A binder for this bacterial four helix bundle protein faces a mixed chemical surface. Along the helices of the site, nonpolar side chains lie among glutamates, aspartate and lysines, and covering a charged group costs it its water unless the binder offers a polar partner in return.

Target sequence: MKRSIAYDKAFKFSTRIVKLYKYLCSEKKEFVLSKQILRSGTSIGANLKEGLYGQSKKDFISKLSISLKEAAETEYWIDLLFETDYIEERMAISLKNDLVEIIKILTSSLKTSKNNLENS

Starting nanobody (VHH) sequence: QVQLQESGGGLVQPGGSLRLSCAASGFSFRLHYMSWVRQAPGEGREWVSTIYLKESDKYYADSVKGRFTIARDNVKNTLYLLMDSLKSDDTAVYYCARSRSALLGPDYWGQGTQVTVSS

Computed backbone of the complex, before any changes:
Amino acid sequence: MKRSIAYDKAFKFSTRIVKLYKYLCSEKKEFVLSKQILRSGTSIGANLKEGLYGQSKKDFISKLSISLKEAAETEYWIDLLFETDYIEERMAISLKNDLVEIIKILTSSLKTSKNNLENS
Amino acid sequence: QVQLQESGGGLVQPGGSLRLSCAASGFSFRLHYMSWVRQAPGEGREWVSTIYLKESDKYYADSVKGRFTIARDNVKNTLYLLMDSLKSDDTAVYYCARSRSALLGPDYWGQGTQVTVSS
Repeated sequence: MKRSIAYDKAFKFSTRIVKLYKYLCSEKKEFVLSKQILRSGTSIGANLKEGLYGQSKKDFISKLSISLKEAAETEYWIDLLFETDYIEERMAISLKNDLVEIIKILTSSLKTSKNNLENS
Repeated sequence: QVQLQESGGGLVQPGGSLRLSCAASGFSFRLHYMSWVRQAPGEGREWVSTIYLKESDKYYADSVKGRFTIARDNVKNTLYLLMDSLKSDDTAVYYCARSRSALLGPDYWGQGTQVTVSS
């Protein structure tokens, strides 16, 4: 139950990233950076879902680590899109707030999962 | 150019209070995570507190929880640390720090302000 909270938030974030992609394409005619953030931003939830159905703790830890790397990359793309005037400050802050929440949950889950592996 | 200028340090008695300020310029303050880090003489740096982009999204080291309050003013581009119930163990140079990454530590520090708690 509590691990589905992270997935639920990651999926909602992915829907925001898809909407951002559409906005960048249609309103800003930006077709390169938008694909990068689309891939990284939607991969957070995809890898997390794959980890939830993995067959071992090591598989889960591996997928959590990948999700965190994708989250870090997405943070970079949000900052870059703002610094290059493709998105406004309000949008960048809103997306980063959602992303920070996800990063905190994933970091905590990874720490707990690694501790459990070491104790077994 | 990036600048972080701390102020508000000083000498205070145990149980006293201080308010530290950090004026920021040369970067997008609203989009950076902000922290206070302290260093006592002869010791390493100790994380004190971090505030993320939302005012309510703040965290504290166990040693200061309940006594210190971090705050940010995104209009004035200023970070604050309200320190109450000060103890001698709080004696240190306090640094303002910024970070763009939620996973990595700070990428820039100010010069620091001295806080001395002594009877």

All structures and outcomes here are computed, not measured. Residues are numbered sequentially along each chain, not by an antibody scheme. Each round makes substitutions in the parent sequence, the best nanobody so far, and is compared with it.

## Round 1: L31V

Binder L31, in CDR1, lies against target F82, A92 and I93, with a backbone hydrogen bond to K96. Valine ranks higher and enters the parent sequence. It gives up only A92, while binder S28 gains contact with target F82. The shorter side chain may let the loop settle closer.

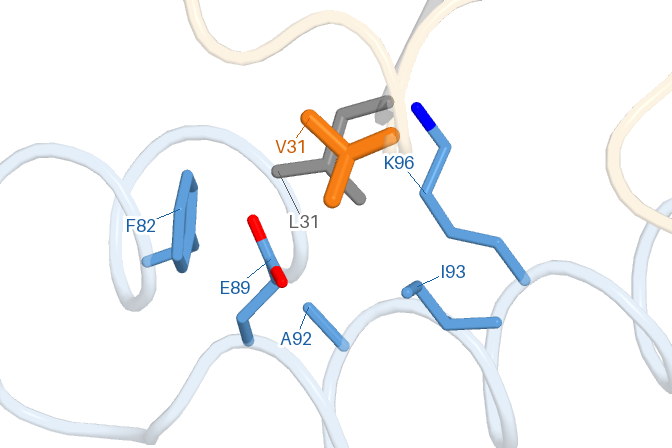
L31V beside target F82, E89, A92, I93 and K96, with the old side chain gray, the new one orange and the target blue. The close-ups each come from a single predicted structure, whose polar contacts are dashed; some don't hold up in repeat predictions, and the text doesn't count them.

## Round 2: K54E/R100Y/S101R/A102K

In CDR2, K54 touches target N97. In CDR3, R100 forms a salt bridge with target E83, S101 grazes E75, and A102 contacts E75 and I103. The predicted effect is strongly negative, and no reliable binding pose emerges. Losing the salt bridge may contribute, but the four substitutions cannot be separated.

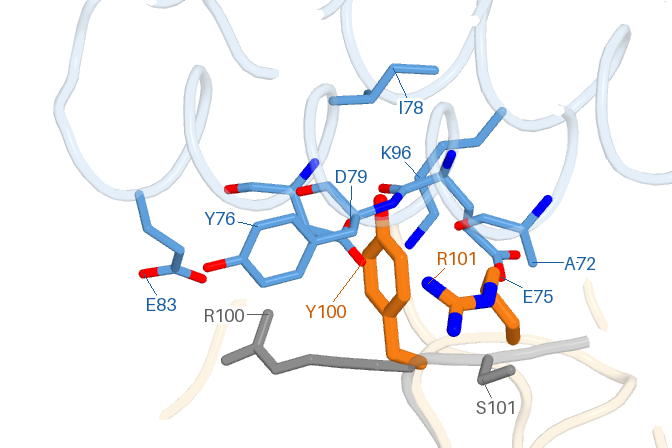
R100Y/S101R laid onto the parent's pose, near target E75, Y76, D79 and E83.

## Round 3: Y33R

Y33 of CDR1 hydrogen-bonds to target E75 and rests against E75, K96 and V100. Arginine ranks far lower, leaving the binding mode uncertain. Although it could pair with glutamate, it probably cannot replace the ring's packing, and it would bring positive charge near target K96.

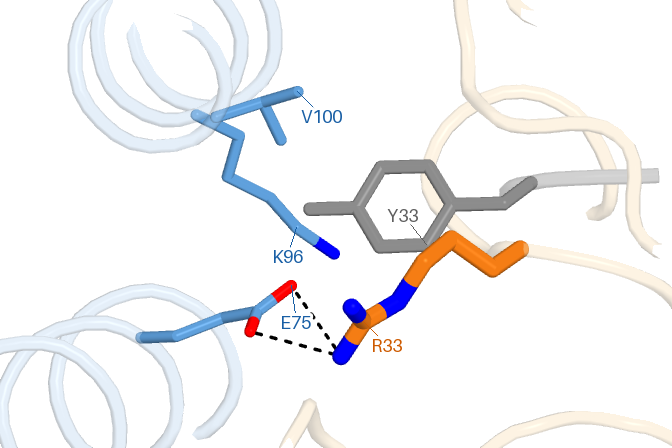
Y33R with target E75, K96 and V100.

## Round 4: Y52W/S101I

Y52 of CDR2 covers target V100 and K104, while binder S101 only brushes E75. The pair is predicted to destabilize the complex greatly. W52 keeps the same partners and I101 contacts target A72, E75 and I103. However, binder R100 loses its salt bridge to E83, and binder A102 and L103 both leave target I103, suggesting that CDR3 is displaced.

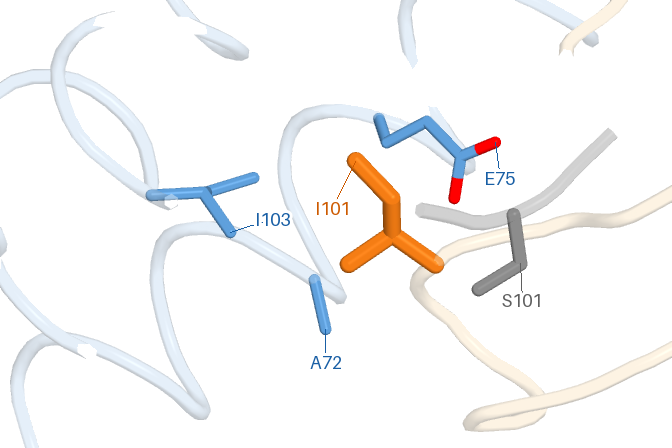
S101I with target A72, E75 and I103.

## Round 5: L53W/D57W/R100H/A102W

In CDR2, L53 touches target I93 and K96, and D57 pairs with K104. Binder R100 pairs with target E83, and A102 meets E75 and I103. The variant ranks far lower and cannot be placed with confidence. Removing two salt-bridging residues while adding three bulky rings plausibly spoils the fit.

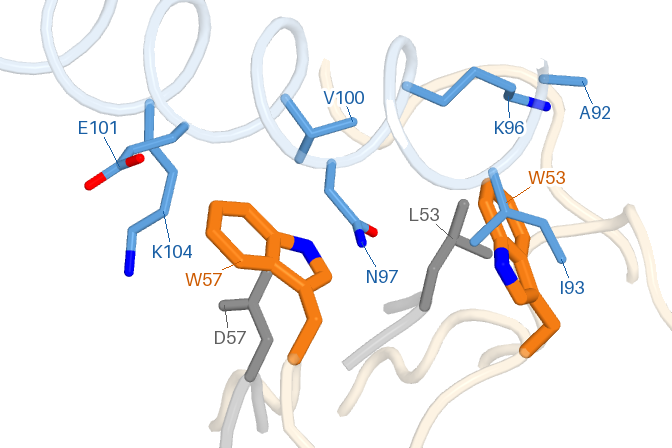
L53W/D57W near target I93, K96, N97, V100 and K104.

## Round 6: H32F/E55P/K58T/S101F

H32 in CDR1 and E55 and K58 in CDR2 make no lasting target contact, and S101 scarcely reaches target E75. The predicted effect is positive, and all four are carried forward. Of the new residues only F101 engages the target, across E75, Y76 and D79. Binder R100 gains a backbone hydrogen bond to target K96, while A102 leaves I103. The ring's packing is a plausible contributor, though this round does not isolate it.

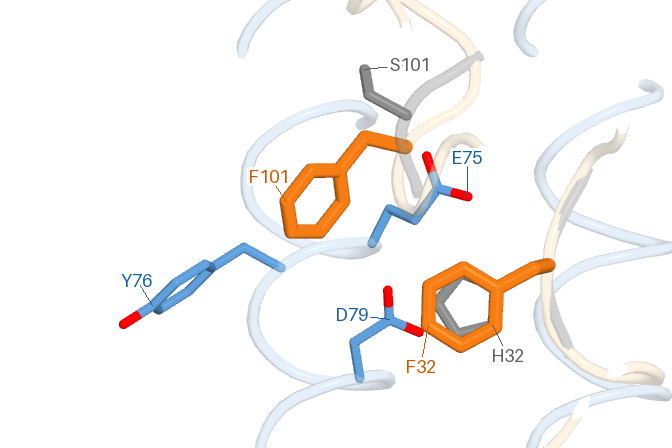
H32F/S101F with target E75, Y76 and D79.

## Round 7: S28R/L53F/Y59D/F101W

Binder S28 touches target F82, L53 touches I93 and K96, Y59 hydrogen-bonds to K104, and F101 spans E75, Y76 and D79. This combination ranks lower. R28 and D59 form salt bridges with target E89 and K104 respectively, F53 adds N97, and W101 hydrogen-bonds to D79, while binder R30 loses I93. The new polar pairs may not repay the cost of shedding water.

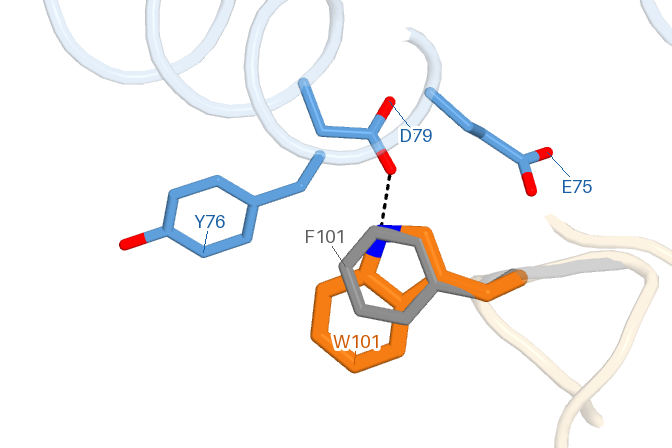
F101W with target E75, Y76 and D79.

## Round 8: V31R/D57Y

Binder V31 contacts target F82, I93 and K96, and D57 pairs with K104. The predicted effect is large and negative. R31 keeps F82, reaches E89 and pairs with E83, but loses I93 and the backbone bond to K96. Y57 trades the salt bridge for contact with target N97. Binder S28, Y33 and K54 also lose contacts, so both loops probably shift.

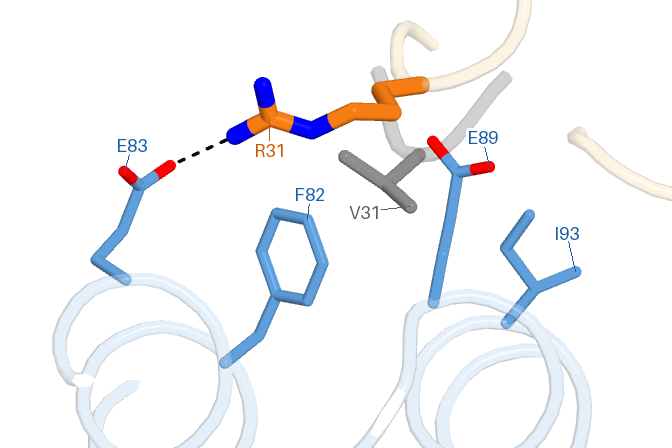
V31R with target F82, E83, E89 and I93.

## Round 9: S99T

S99 of CDR3 has no persistent contact with the target. The ranking is essentially unchanged, and the parent sequence keeps serine. Threonine makes no steady contact either, which likely explains why its extra methyl group matters little.

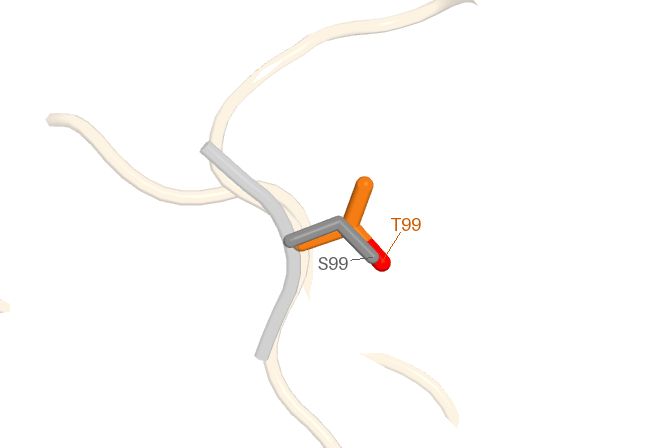
S99T, with no target residue close enough to draw.

## Round 10: Y52S/R100Q

Binder Y52 covers target V100 and K104, and R100 now forms salt bridges with both D79 and E83. Replacing them is predicted to destabilize the complex substantially. S52 only skims target N97 and V100. Q100 still touches D79 and bonds to K96 through the backbone, but forms neither salt bridge. Lost packing and lost charge may both count.

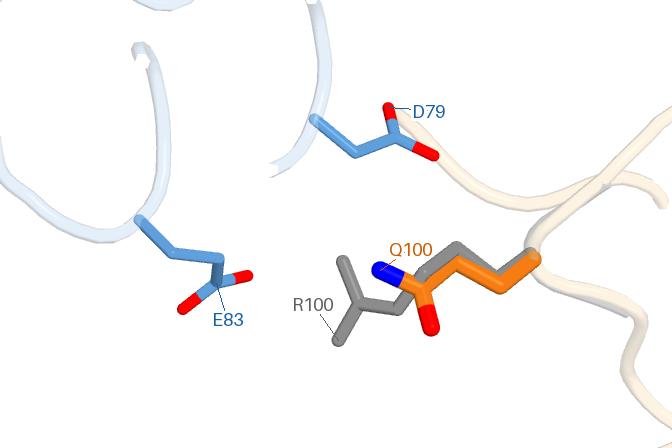
R100Q with target D79 and E83.

## Round 11: S28V/V31E/F101W/L103S

Binder S28 and V31 share target F82, with V31 also meeting I93 and K96. In CDR3, F101 spans target E75, Y76 and D79, and L103 rests on L68 and I103. The design ranks far lower, with no dependable pose. A charge beside one nonpolar patch and a small polar residue at another are likely liabilities.

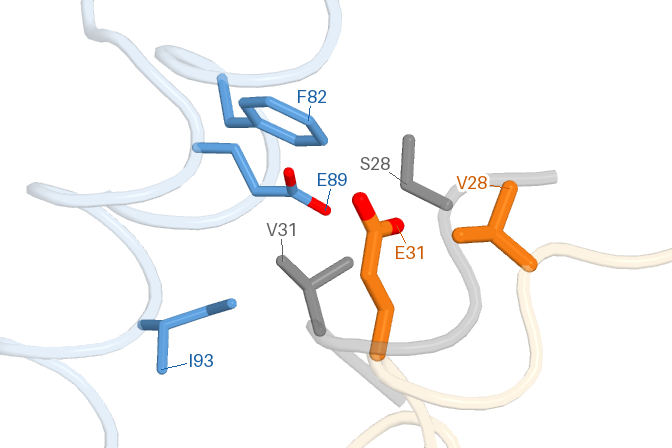
S28V/V31E with target F82, E89 and I93.

## Round 12: M34F

M34 of CDR1 makes no sustained target contact. The predicted effect is about neutral, so the parent sequence stands. F34 also stays off the target, and a new contact between binder L53 and target N97 appears to add little.

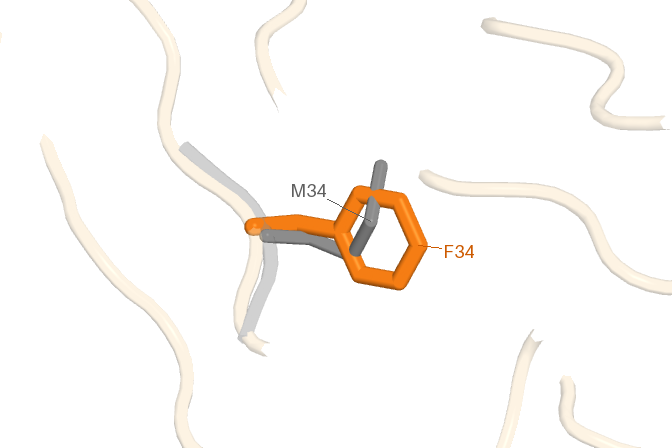
M34F, with no target residue within drawing range.

## Round 13: V31L/F101S

Binder V31 contacts target F82, I93 and K96, while F101 covers E75, Y76 and D79. Restoring both starting residues ranks lower. L31 adds target E89 and A92, S101 hydrogen-bonds to E75, binder K54 pairs with target E101, and binder L103 reaches A72. These gains seem not to offset the missing ring and the lost packing of binder Y33 on E75 and L53 on I93.

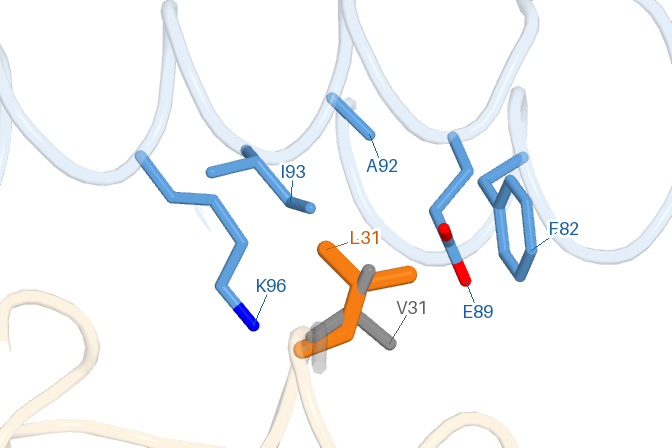
V31L with target F82, E89, A92, I93 and K96.

## Round 14: R100K/L103W

Binder R100 pairs with target D79 and E83, and binder L103 lies against target L68 and I103. The predicted effect is strongly negative, and the model finds no convincing pose. Lysine keeps the charge but lacks arginine's forked hydrogen-bonding group, and tryptophan may be too large for leucine's place. Either could be responsible.

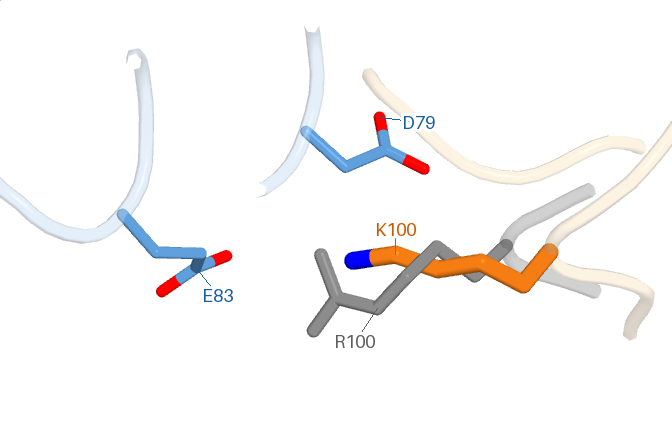
R100K with target D79 and E83.

## Round 15: S28T/V31L/Y33R/F101H

In CDR1, S28 touches target F82, V31 touches F82, I93 and K96, and Y33 meets E75, K96 and V100. Binder F101 covers target E75, Y76 and D79. The variant ranks far lower and has no trustworthy placement. Y33R did the same alone in round 3, so it may suffice as an explanation.

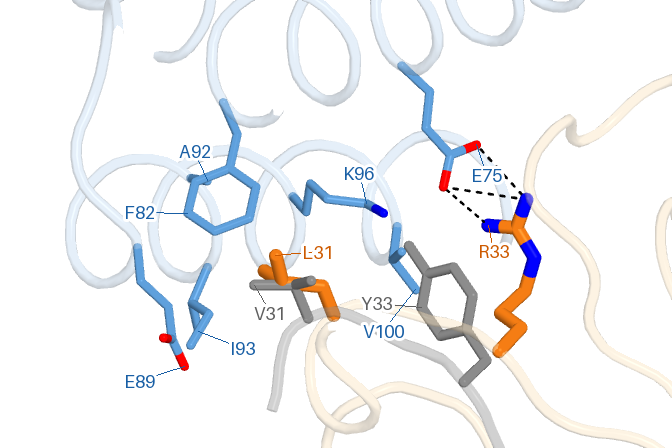
V31L/Y33R near target E75, F82, I93, K96 and V100.

## Round 16: M34F/L104S

Neither binder M34 nor L104, in CDR3, holds a steady target contact. Together the substitutions are predicted to stabilize the complex, and both join the parent sequence. Neither new residue engages the target, though binder L53 again reaches target N97. Since M34F alone was neutral, the gain seems to need L104S, by itself or with F34. The contacts do not explain why.

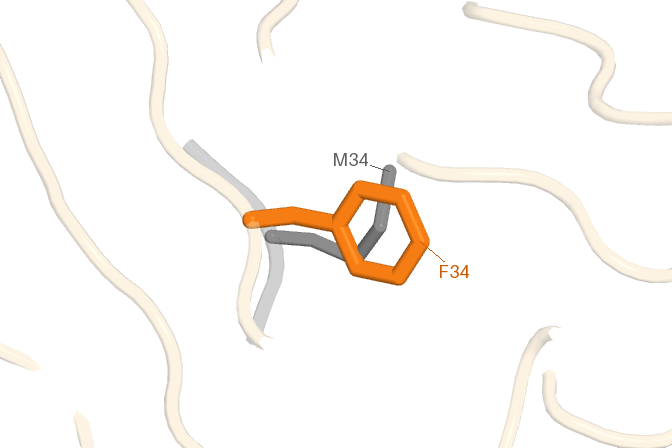
M34F, with no target residue near enough to show.

## Round 17: F101L

Binder F101 lies across target E75, Y76 and D79. Leucine ranks lower. It touches only E75, which suggests that hydrophobicity alone is insufficient and that the broad, flat ring helps span this stretch of helix.

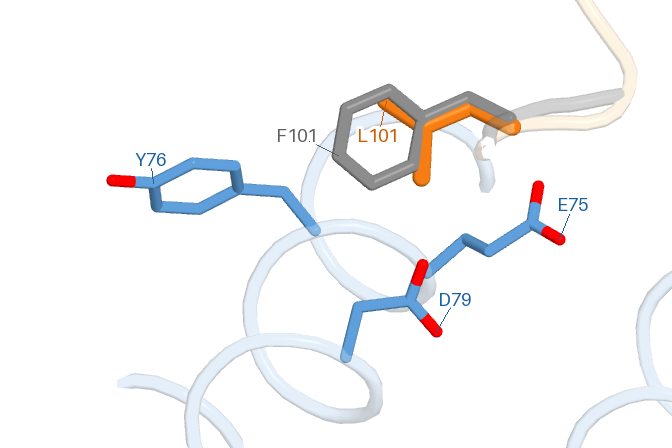
F101L with target E75, Y76 and D79.

## Round 18: Y33H/K54E

Binder Y33 hydrogen-bonds to target E75 and presses against E75, K96 and V100, while K54 touches N97. The pair is predicted to destabilize the complex severely. H33 retains the hydrogen bond but none of the packing, whereas E54 keeps N97 and adds a hydrogen bond to it. The smaller ring is a likely cause, although reversing a charge near an acidic surface may also hurt.

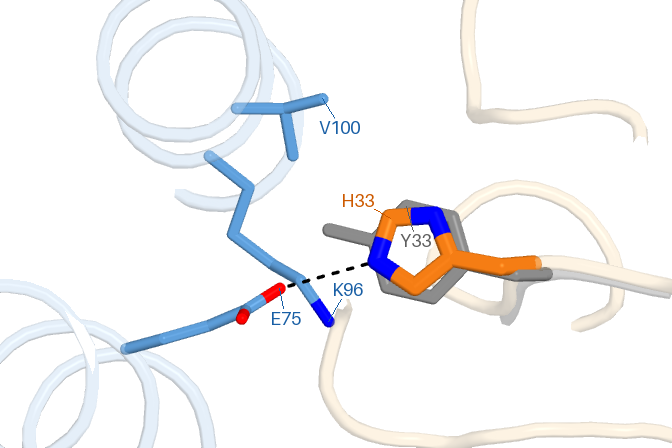
Y33H with target E75, K96 and V100.

## Round 19: A102M

Binder A102 makes a backbone hydrogen bond to target E75. Methionine ranks about level with the parent sequence and is not kept. It preserves that bond and adds packing on target V100, I103 and K104, a gain perhaps cancelled by the cost of ordering a flexible side chain.

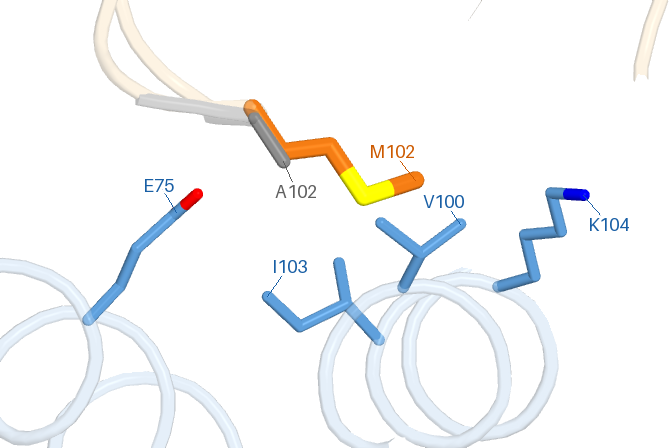
A102M with target E75, V100, I103 and K104.

## The resulting design

The best design is that of round 16, carrying L31V/H32F/M34F/E55P/K58T/S101F/L104S. It ranks far higher than the start, and its interface is predicted with confidence.

Final sequence: QVQLQESGGGLVQPGGSLRLSCAASGFSFRVFYFSWVRQAPGEGREWVSTIYLKPSDTYYADSVKGRFTIARDNVKNTLYLLMDSLKSDDTAVYYCARSRFALSGPDYWGQGTQVTVSS

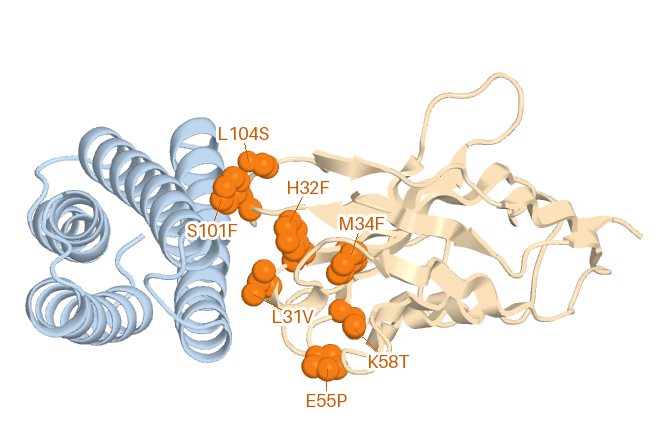
The final complex, with the target pale blue, the binder pale orange and side chains that differ from the start as orange spheres.

## What this target wants

The predictions favor nonpolar side chains sized to the target's patches: a compact valine at binder position 31 for target F82 and I93, and phenylalanine at 101 across target E75, Y76 and D79. They also favor tyrosine at 33, which both bonds to target E75 and covers K96 and V100. Single substitutions support each of these choices.

On evidence from combined substitutions only, they favor keeping binder R100 opposite target D79 and E83, binder D57 and Y59 at target K104, and binder Y52, L53 and L103 on the nonpolar surfaces around target V100, I93 and L68 respectively. Binder R30 pairs with target E89 but is never varied. Away from the contacts, binder S104 is favored in the company of F34.

The changes to avoid, by these predictions, are charges at binder positions 31 and 33, smaller replacements for the interface's aromatic rings, and bulky additions that sacrifice existing salt bridges. Extra contacts alone do not reliably improve predicted binding.